Design review of a nanobody against a bacterial PIN domain-containing protein

Target, a bacterial PIN domain-containing protein: MRVLIDTHVFIWWTSDVKKLSSRVHDLLLNPSTEAILSMVSIWEMQIKLSLGKLQFRTALSELVDDEINRNRIELLPLSLSHIYALSNLPNHHRDPFDRILIAQSMDEDLQILSIDEKFDAYGVKRLW

Starting nanobody, numbered sequentially along the chain: EVQLVESGGGLVQAGGSLRLSCVASGITFDFYFVAWYRQPPGNERDWVATILREYLFYADSVKGRFTVSRDNAKNTLYLQMNSLEPEDTATYYCWDKAQKIWGQGTLVTVSS

Structure prediction before any mutation:
């Protein structure tokens, strides 16, 4: 099962796993699950770190490298098709990072792990 | 060659205890993301317990009875199983996420 994880799921997965729902927790522990992290989420986290709105115990690059190499998380690059898919989104969100994650979820036909119920308005397959 | 080898299984009376071991060879065992699973006869593999970084997680069916641990010096993952019940009868497998490998399994049989 291939799933796109939103930025907060990654943050909680690496820093405070108790905030994950039991369903998301069980999915991420399942050996058959292919967890996908968007490069857009990494960009968002880098901005929040620079603004002092996010803190990690280690460098972000170290956390991401560990999850790729030791948890086998797959990175999803940003493509033109993801960007152009934004034109098909209704205006339910203002957060540009959430909007591009939703566009990627739809374009790649991926379920998305997110607590944010507002994602449902786009018709994406959200799991929590 | 990279391998995980489980041991410590056997026949035990209900209420008894067993300690399973999983030894990695061919690599340095990493405590980042490792787990125990079990496969009851005629069923699918079920998750039992996980070490994820510093976190320990347990399936609801084993909480309070099982303890997962690791000894880095021995390159070994452990599962201490207490208050065993017949429903715990299964082949137990260790799993390492980084290498995407399973052990061969060790059979645990719990009699009434």
């Amino acid at each position: 099962m291939r799933v796109l994880i939103d930025t907060h799921v990654f943050i909680w997965w690496t820093s405070d796993v108790k905030k994950l729902s039991s369903r998301v927790h069980d999915l991420l522990l399942n050996p058959s699950t292919e967890a996908i992290l968007s490069m857009v989420s990494i960009w968002e986290m880098q901005i929040k770190l620079s603004l002092g709105k996010l803190q990690f115990r280690t460098a972000l690059s170290e956390l991401v490298d560990d999850e790729i190499n030791r948890n086998r998380i797959e990175l999803l690059p940003l493509s033109l098709s993801h960007i152009y898919a934004l034109s098909n989104l209704p205006n339910h969100h203002r957060d540009p990072f959430d909007r591009i994650l939703i566009a990627q979820s739809m374009d790649e036909d991926l379920q998305i792990l997110s607590i944010d119920e507002k994602f449902d308005a786009y018709g994406v397959k959200r799991l929590w | 060659e990279v391998q995980l080898v489980e041991s410590g299984g056997g026949l035990v009376q209900a209420g008894g205890s067993l300690r399973l071991s999983c030894v990695a060879s061919g690599i340095t065992f990493d405590f980042y993301f490792v787990a125990w699973y079990r496969q009851p006869p005629g069923n699918e593999r079920d998750w039992v317990a996980t070490i994820l970084r510093e976190y320990l997680f347990y399936a609801d069916s084993v909480k309070g009875r099982f303890t997962v641990s690791r000894d880095n010096a021995k390159n070994t993952l452990y599962l201490q199983m207490n208050s065993l019940e017949p429903e715990d009868t299964a082949t137990y497998y260790c799993w390492d996420k980084a290498q995407k490998i399973w052990g061969q399994g060790t059979l645990v049989t719990v009699s009434s």

All structures and binding changes here were computed predictions, and none was measured.

The first design combined p.Tyr32Asp and p.Phe33Met in CDR1, and the predicted consequence was greatly weakened binding. Binder Tyr32 had rested against target Asp66, Glu67 and Arg70, hydrogen-bonding to Glu67, while binder Phe33 met target Trp13, Leu29 and Asn71. No reliable pose emerged, plausibly because both rings were lost and a carboxylate faced acidic neighbors.

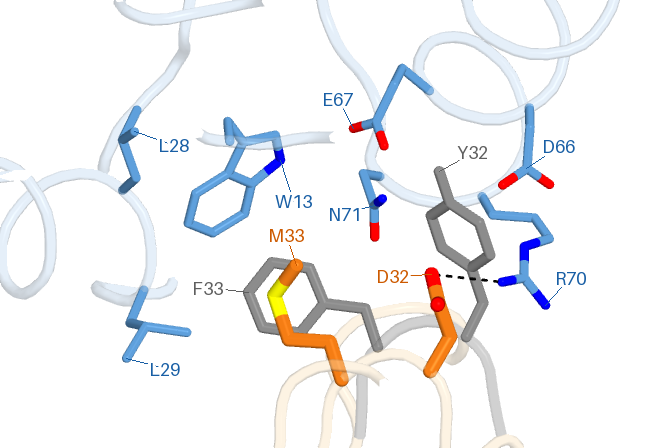
Swaps p.Tyr32Asp and p.Phe33Met, old side chains gray and new ones orange, with target Trp13, Leu29, Asp66 and Glu67 in blue. Throughout, dashed lines are the polar contacts of just the one model drawn; the discussion ignores those that don't recur across predictions.

Variant p.Phe33Asn with p.Lys100Arg behaved as an improved binder in the model and became the incumbent. Binder Asn33 traded ring packing for a hydrogen bond to target Asn71. In CDR3, Arg100 lay against target Arg72 as the lysine had, despite their like charges. Other contacts were lost, so the structure did not clearly explain the gain.

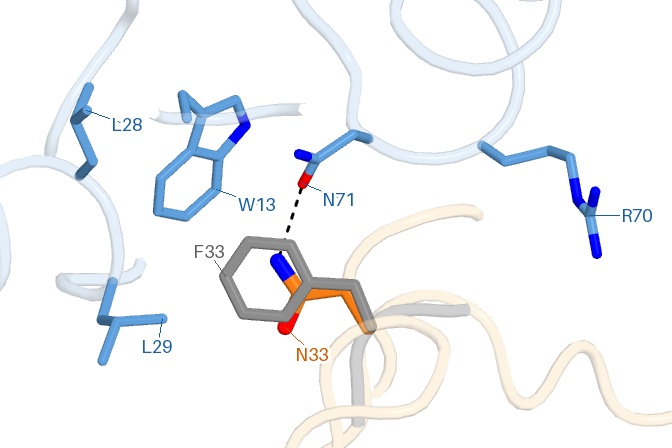
Swap p.Phe33Asn with target Trp13, Leu29 and Asn71.

Owing to p.Leu52Trp and p.Trp95Val, the modelled complex weakened sharply. Leu52 in CDR2 had touched target Trp13, and Trp95 in CDR3 had covered target Pro31. The variant could not be placed with confidence; crowding at the first site or lost cover at the second could have been responsible.

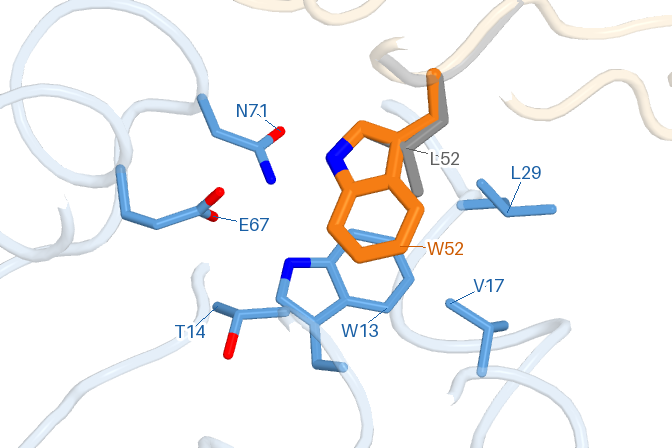
Swap p.Leu52Trp, laid onto the earlier pose, with target Trp13 and Glu67.

Predicted affinity following p.Asn33Phe and p.Leu52Pro turned out far lower, with no dependable pose. The replaced residues had bonded to target Asn71 and touched target Trp13, respectively. Since the starting binder accommodated Phe33, suspicion fell on proline, which can distort a loop's backbone.

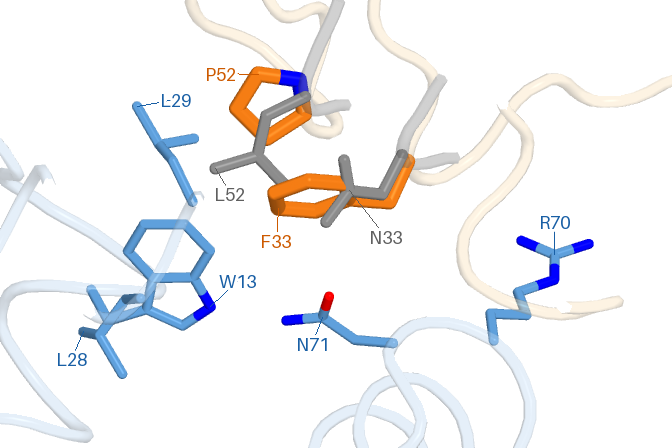
Swaps p.Asn33Phe and p.Leu52Pro with target Trp13, Leu29 and Asn71.

The consequence of p.Arg53Pro and p.Phe57Thr in CDR2 was much weaker predicted binding. Proline gave up arginine's salt bridge to target Glu67, its bond to the Trp13 backbone and its contact with Thr14. Binder Phe57 had spanned target Val17, His25 and Leu29, whereas the shorter threonine reached only His25.

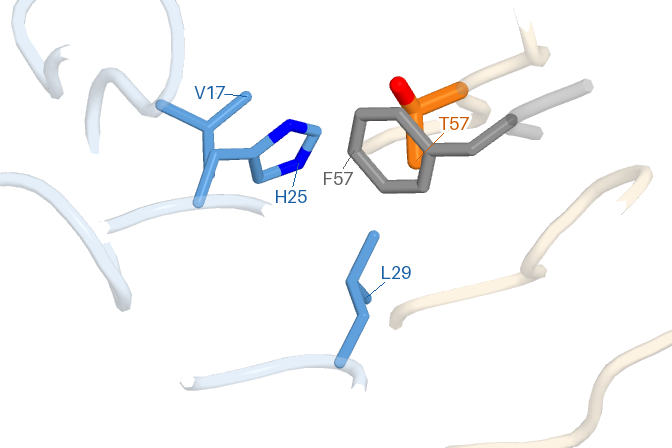
Swap p.Phe57Thr with target Val17, His25 and Leu29.

Variant p.Asp30Gln with p.Phe57Asn was modelled as a badly compromised binder. Neutral glutamine only grazed target Arg70, where the CDR1 aspartate had formed a salt bridge. Binder Asn57 scarcely reached target Leu29, and was probably too small and polar for that largely hydrophobic patch.

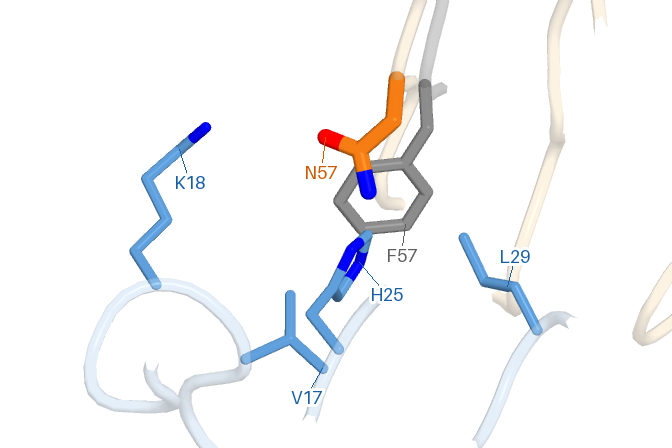
Swap p.Phe57Asn with target Val17, His25 and Leu29.

With p.Tyr32Asp and p.Leu52Lys, the predicted complex weakened greatly and had no trustworthy pose. Aspartate again replaced the ring beside target Asp66 and Glu67, inviting repulsion, while lysine put a charge where leucine had made nonpolar contact with target Trp13.

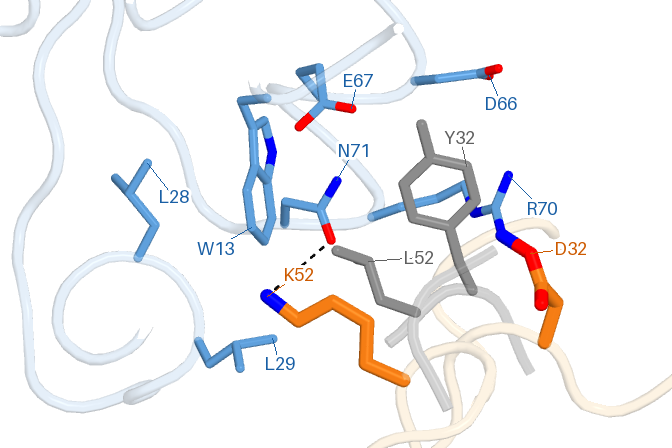
Swaps p.Tyr32Asp and p.Leu52Lys with target Trp13, Asp66 and Glu67.

Computed affinity after p.Leu52Ile and p.Phe57Asn came out far lower. Isoleucine kept target Trp13 and added Leu29, but asparagine held only Leu29 of the ring's former partners. The binder shifted, its Tyr32 leaving target Glu67 and its Trp95 and Trp102 leaving target Pro31.

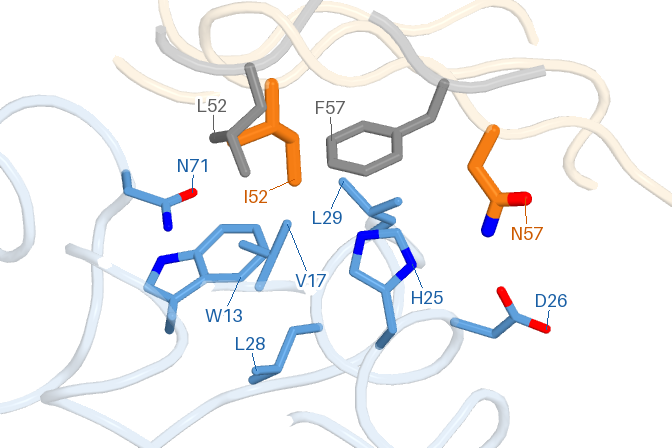
Swaps p.Leu52Ile and p.Phe57Asn with target Trp13, Val17, His25 and Leu29.

Swaps p.Leu52Tyr and p.Lys97Arg resulted in strengthened predicted binding, and both were carried forward. Binder Tyr52 lay against target Trp13 and Glu67 and hydrogen-bonded to both, its ring and hydroxyl apparently suiting this partly polar site. In CDR3, Arg97 kept lysine's packing and added bonds to target Asn71 and the backbone of target Asn30. Binder Arg53 lost its salt bridge and moved its backbone bond from target Trp13 to Thr14. Neither swap could be credited alone.

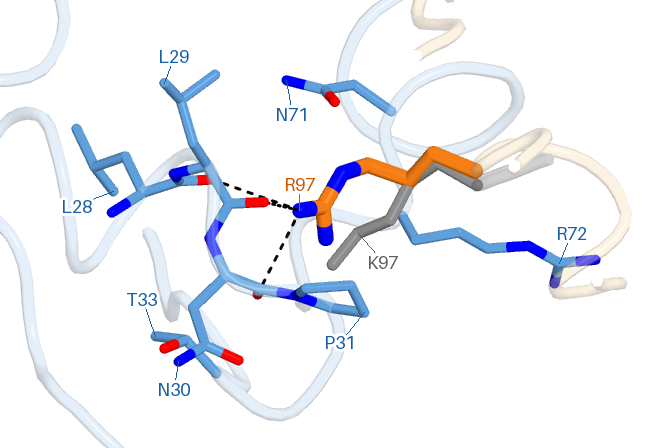
Swap p.Lys97Arg with target Asn30, Asn71 and Arg72.

Owing to p.Asp30Ala and p.Ala98Ile, the modelled complex weakened severely, leaving no credible pose. The first swap removed the charge paired with target Arg70. Binder Ala98 had sat against that same arginine while its backbone bonded to target Arg72, so a branched side chain may not have fitted.

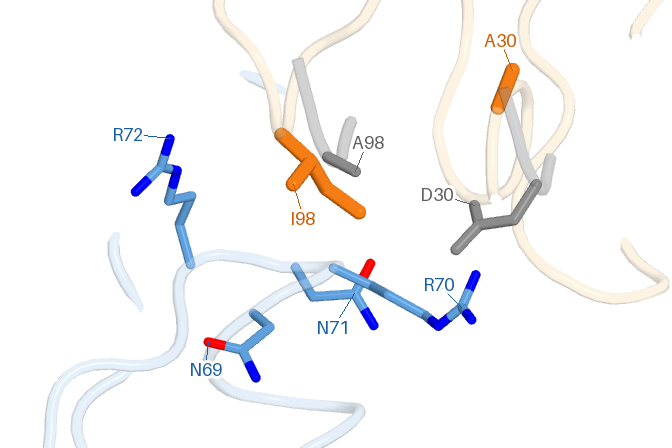
Swaps p.Ala98Ile and p.Asp30Ala with target Arg70 and Arg72.

Predicted affinity following p.Tyr55Phe and p.Arg97Asn turned out lower. Without the hydroxyl, binder Phe55 lost a bond to the backbone of target Ser15, though it touched Thr14, Ser15 and Val17. Binder Asn97 still bonded to target Asn71 but lost arginine's packing and its bond to target Asn30, probably for lack of reach.

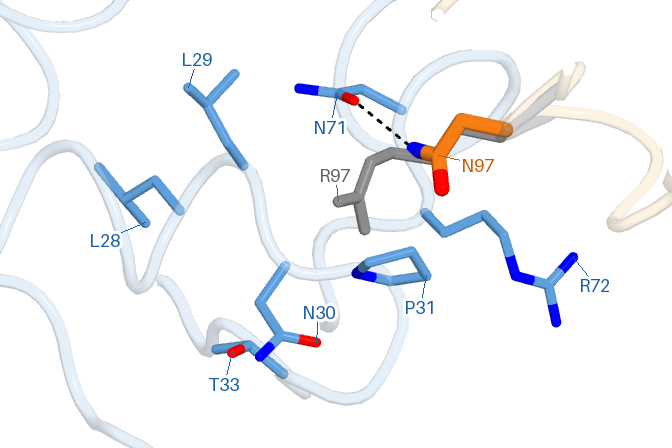
Swap p.Arg97Asn with target Asn30, Asn71 and Arg72.

The computed consequence of p.Tyr52Thr and p.Phe57Asp was greatly weakened binding. Threonine made no lasting contact where tyrosine had joined target Trp13 and Glu67. Aspartate left target Val17 and His25, pairing with Lys18 but approaching the like-charged Asp16. The pose moved, separating binder Tyr32 from target Asp66 and Glu67.

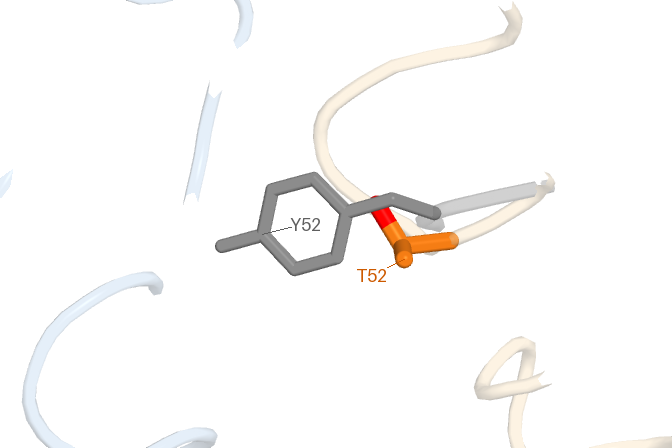
Swap p.Tyr52Thr, with the old binder laid onto the new pose and no target residue near enough to draw.

Variant p.Phe29Asp with p.Asn33Phe behaved as an improved binder in the prediction and became the incumbent. Binder Phe33 regained its packing against target Trp13, Leu29 and Asn71. Binder Asp29 only brushed target Arg70, but may have offered charge attraction where phenylalanine had made no stable contact. Binder Asp30 exchanged its salt bridge with that arginine for a backbone hydrogen bond, and binder Phe57 gained target Trp13.

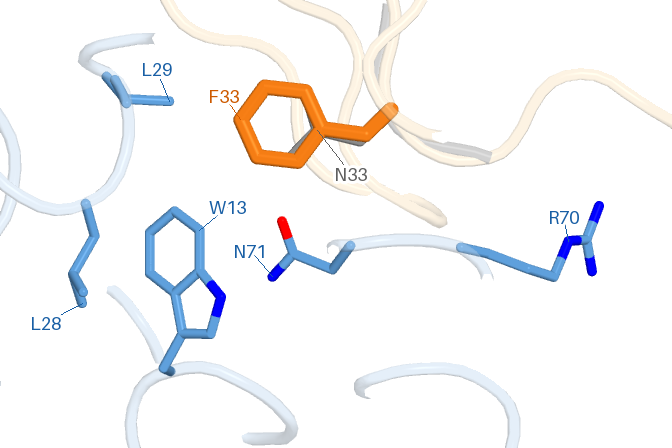
Swap p.Asn33Phe with target Trp13, Leu29 and Asn71.

With p.Tyr32Lys and p.Phe33Trp, the predicted complex weakened drastically and its pose became uncertain. Lysine might have complemented target Asp66 and Glu67, but lacked tyrosine's broad face. Tryptophan may have overfilled the space among target Trp13, Leu29 and Asn71.

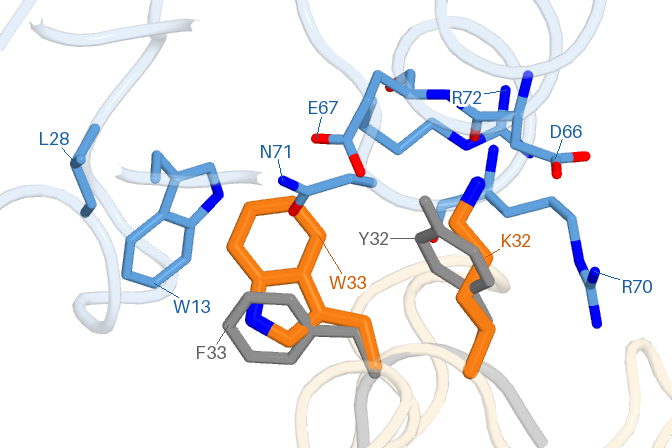
Swaps p.Phe33Trp and p.Tyr32Lys, laid onto the earlier pose, with target Trp13, Asp66, Glu67 and Asn71.

Modelled affinity after p.Phe57Leu and p.Trp95Ile was far lower, with no reliable placement. The phenylalanine had covered target Trp13, Val17, His25 and Leu29, and the tryptophan target Pro31. Both replacements were hydrophobic, suggesting that size or ring shape mattered at one site or both.

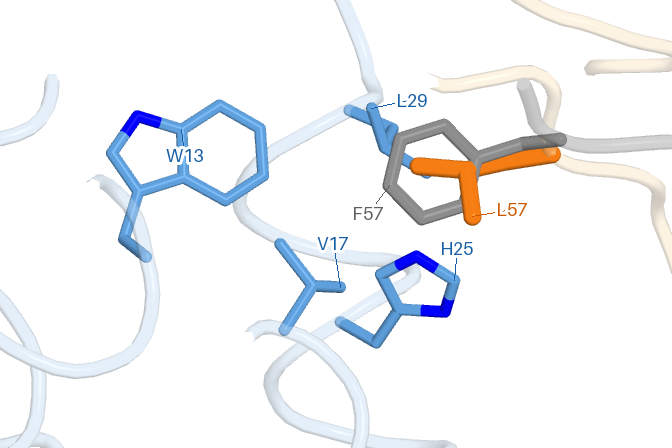
Swap p.Phe57Leu with target Trp13, Val17, His25 and Leu29.

The consequence of p.Asp29Phe and p.Gln99Asn was weakened predicted binding. Binder position 29 lost its light touch on target Arg70, binder Asp30 returned to its salt bridge, and binder Phe57 left target Trp13. Neither residue at binder position 99 steadily contacted the target, which hinted, without proof, that Asp29 had been useful.

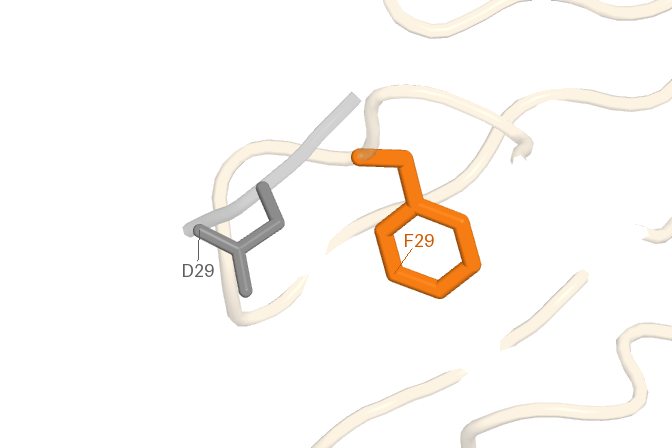
Swap p.Asp29Phe, with the old binder laid onto the new pose and no target residue near enough to draw.

The best design carried p.Phe29Asp, p.Leu52Tyr, p.Lys97Arg and p.Lys100Arg, with the original Phe33 restored. It was predicted to bind far better than the start, through a confidently modelled interface.

Final nanobody: EVQLVESGGGLVQAGGSLRLSCVASGITDDFYFVAWYRQPPGNERDWVATIYREYLFYADSVKGRFTVSRDNAKNTLYLQMNSLEPEDTATYYCWDRAQRIWGQGTLVTVSS

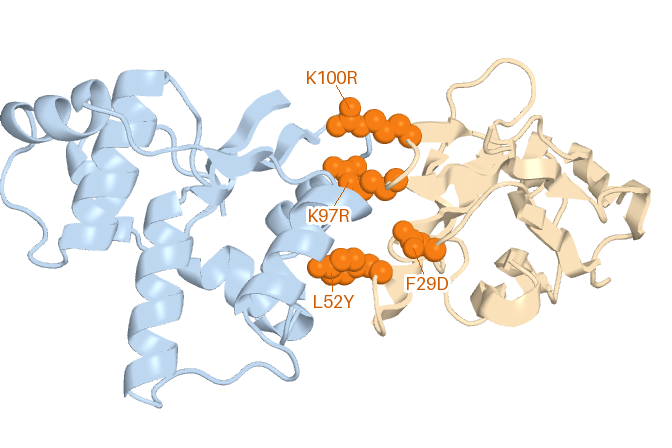
The final complex, target pale blue and binder pale orange, with side chains that differ from the start as orange spheres.

Overall, the predictions favored an aromatic binder surface: Tyr32 against target Asp66, Glu67 and Arg70, Tyr52 between target Trp13 and Glu67, Phe57 over target Val17, His25 and Leu29, and Trp95 on target Pro31. Binder position 33 accepted phenylalanine or asparagine in different backgrounds. Around this core, they favored binder aspartates at 29 and 30 near target Arg70, a small Ala98, and Tyr55 and Arg97 able to hydrogen-bond to the target backbone. Disfavored designs put a charge at binder position 32, smaller side chains at 57 or 95, proline in CDR2, or extra bulk at 33 or 98. Because every swap came paired with another, these single-position preferences remained inferences.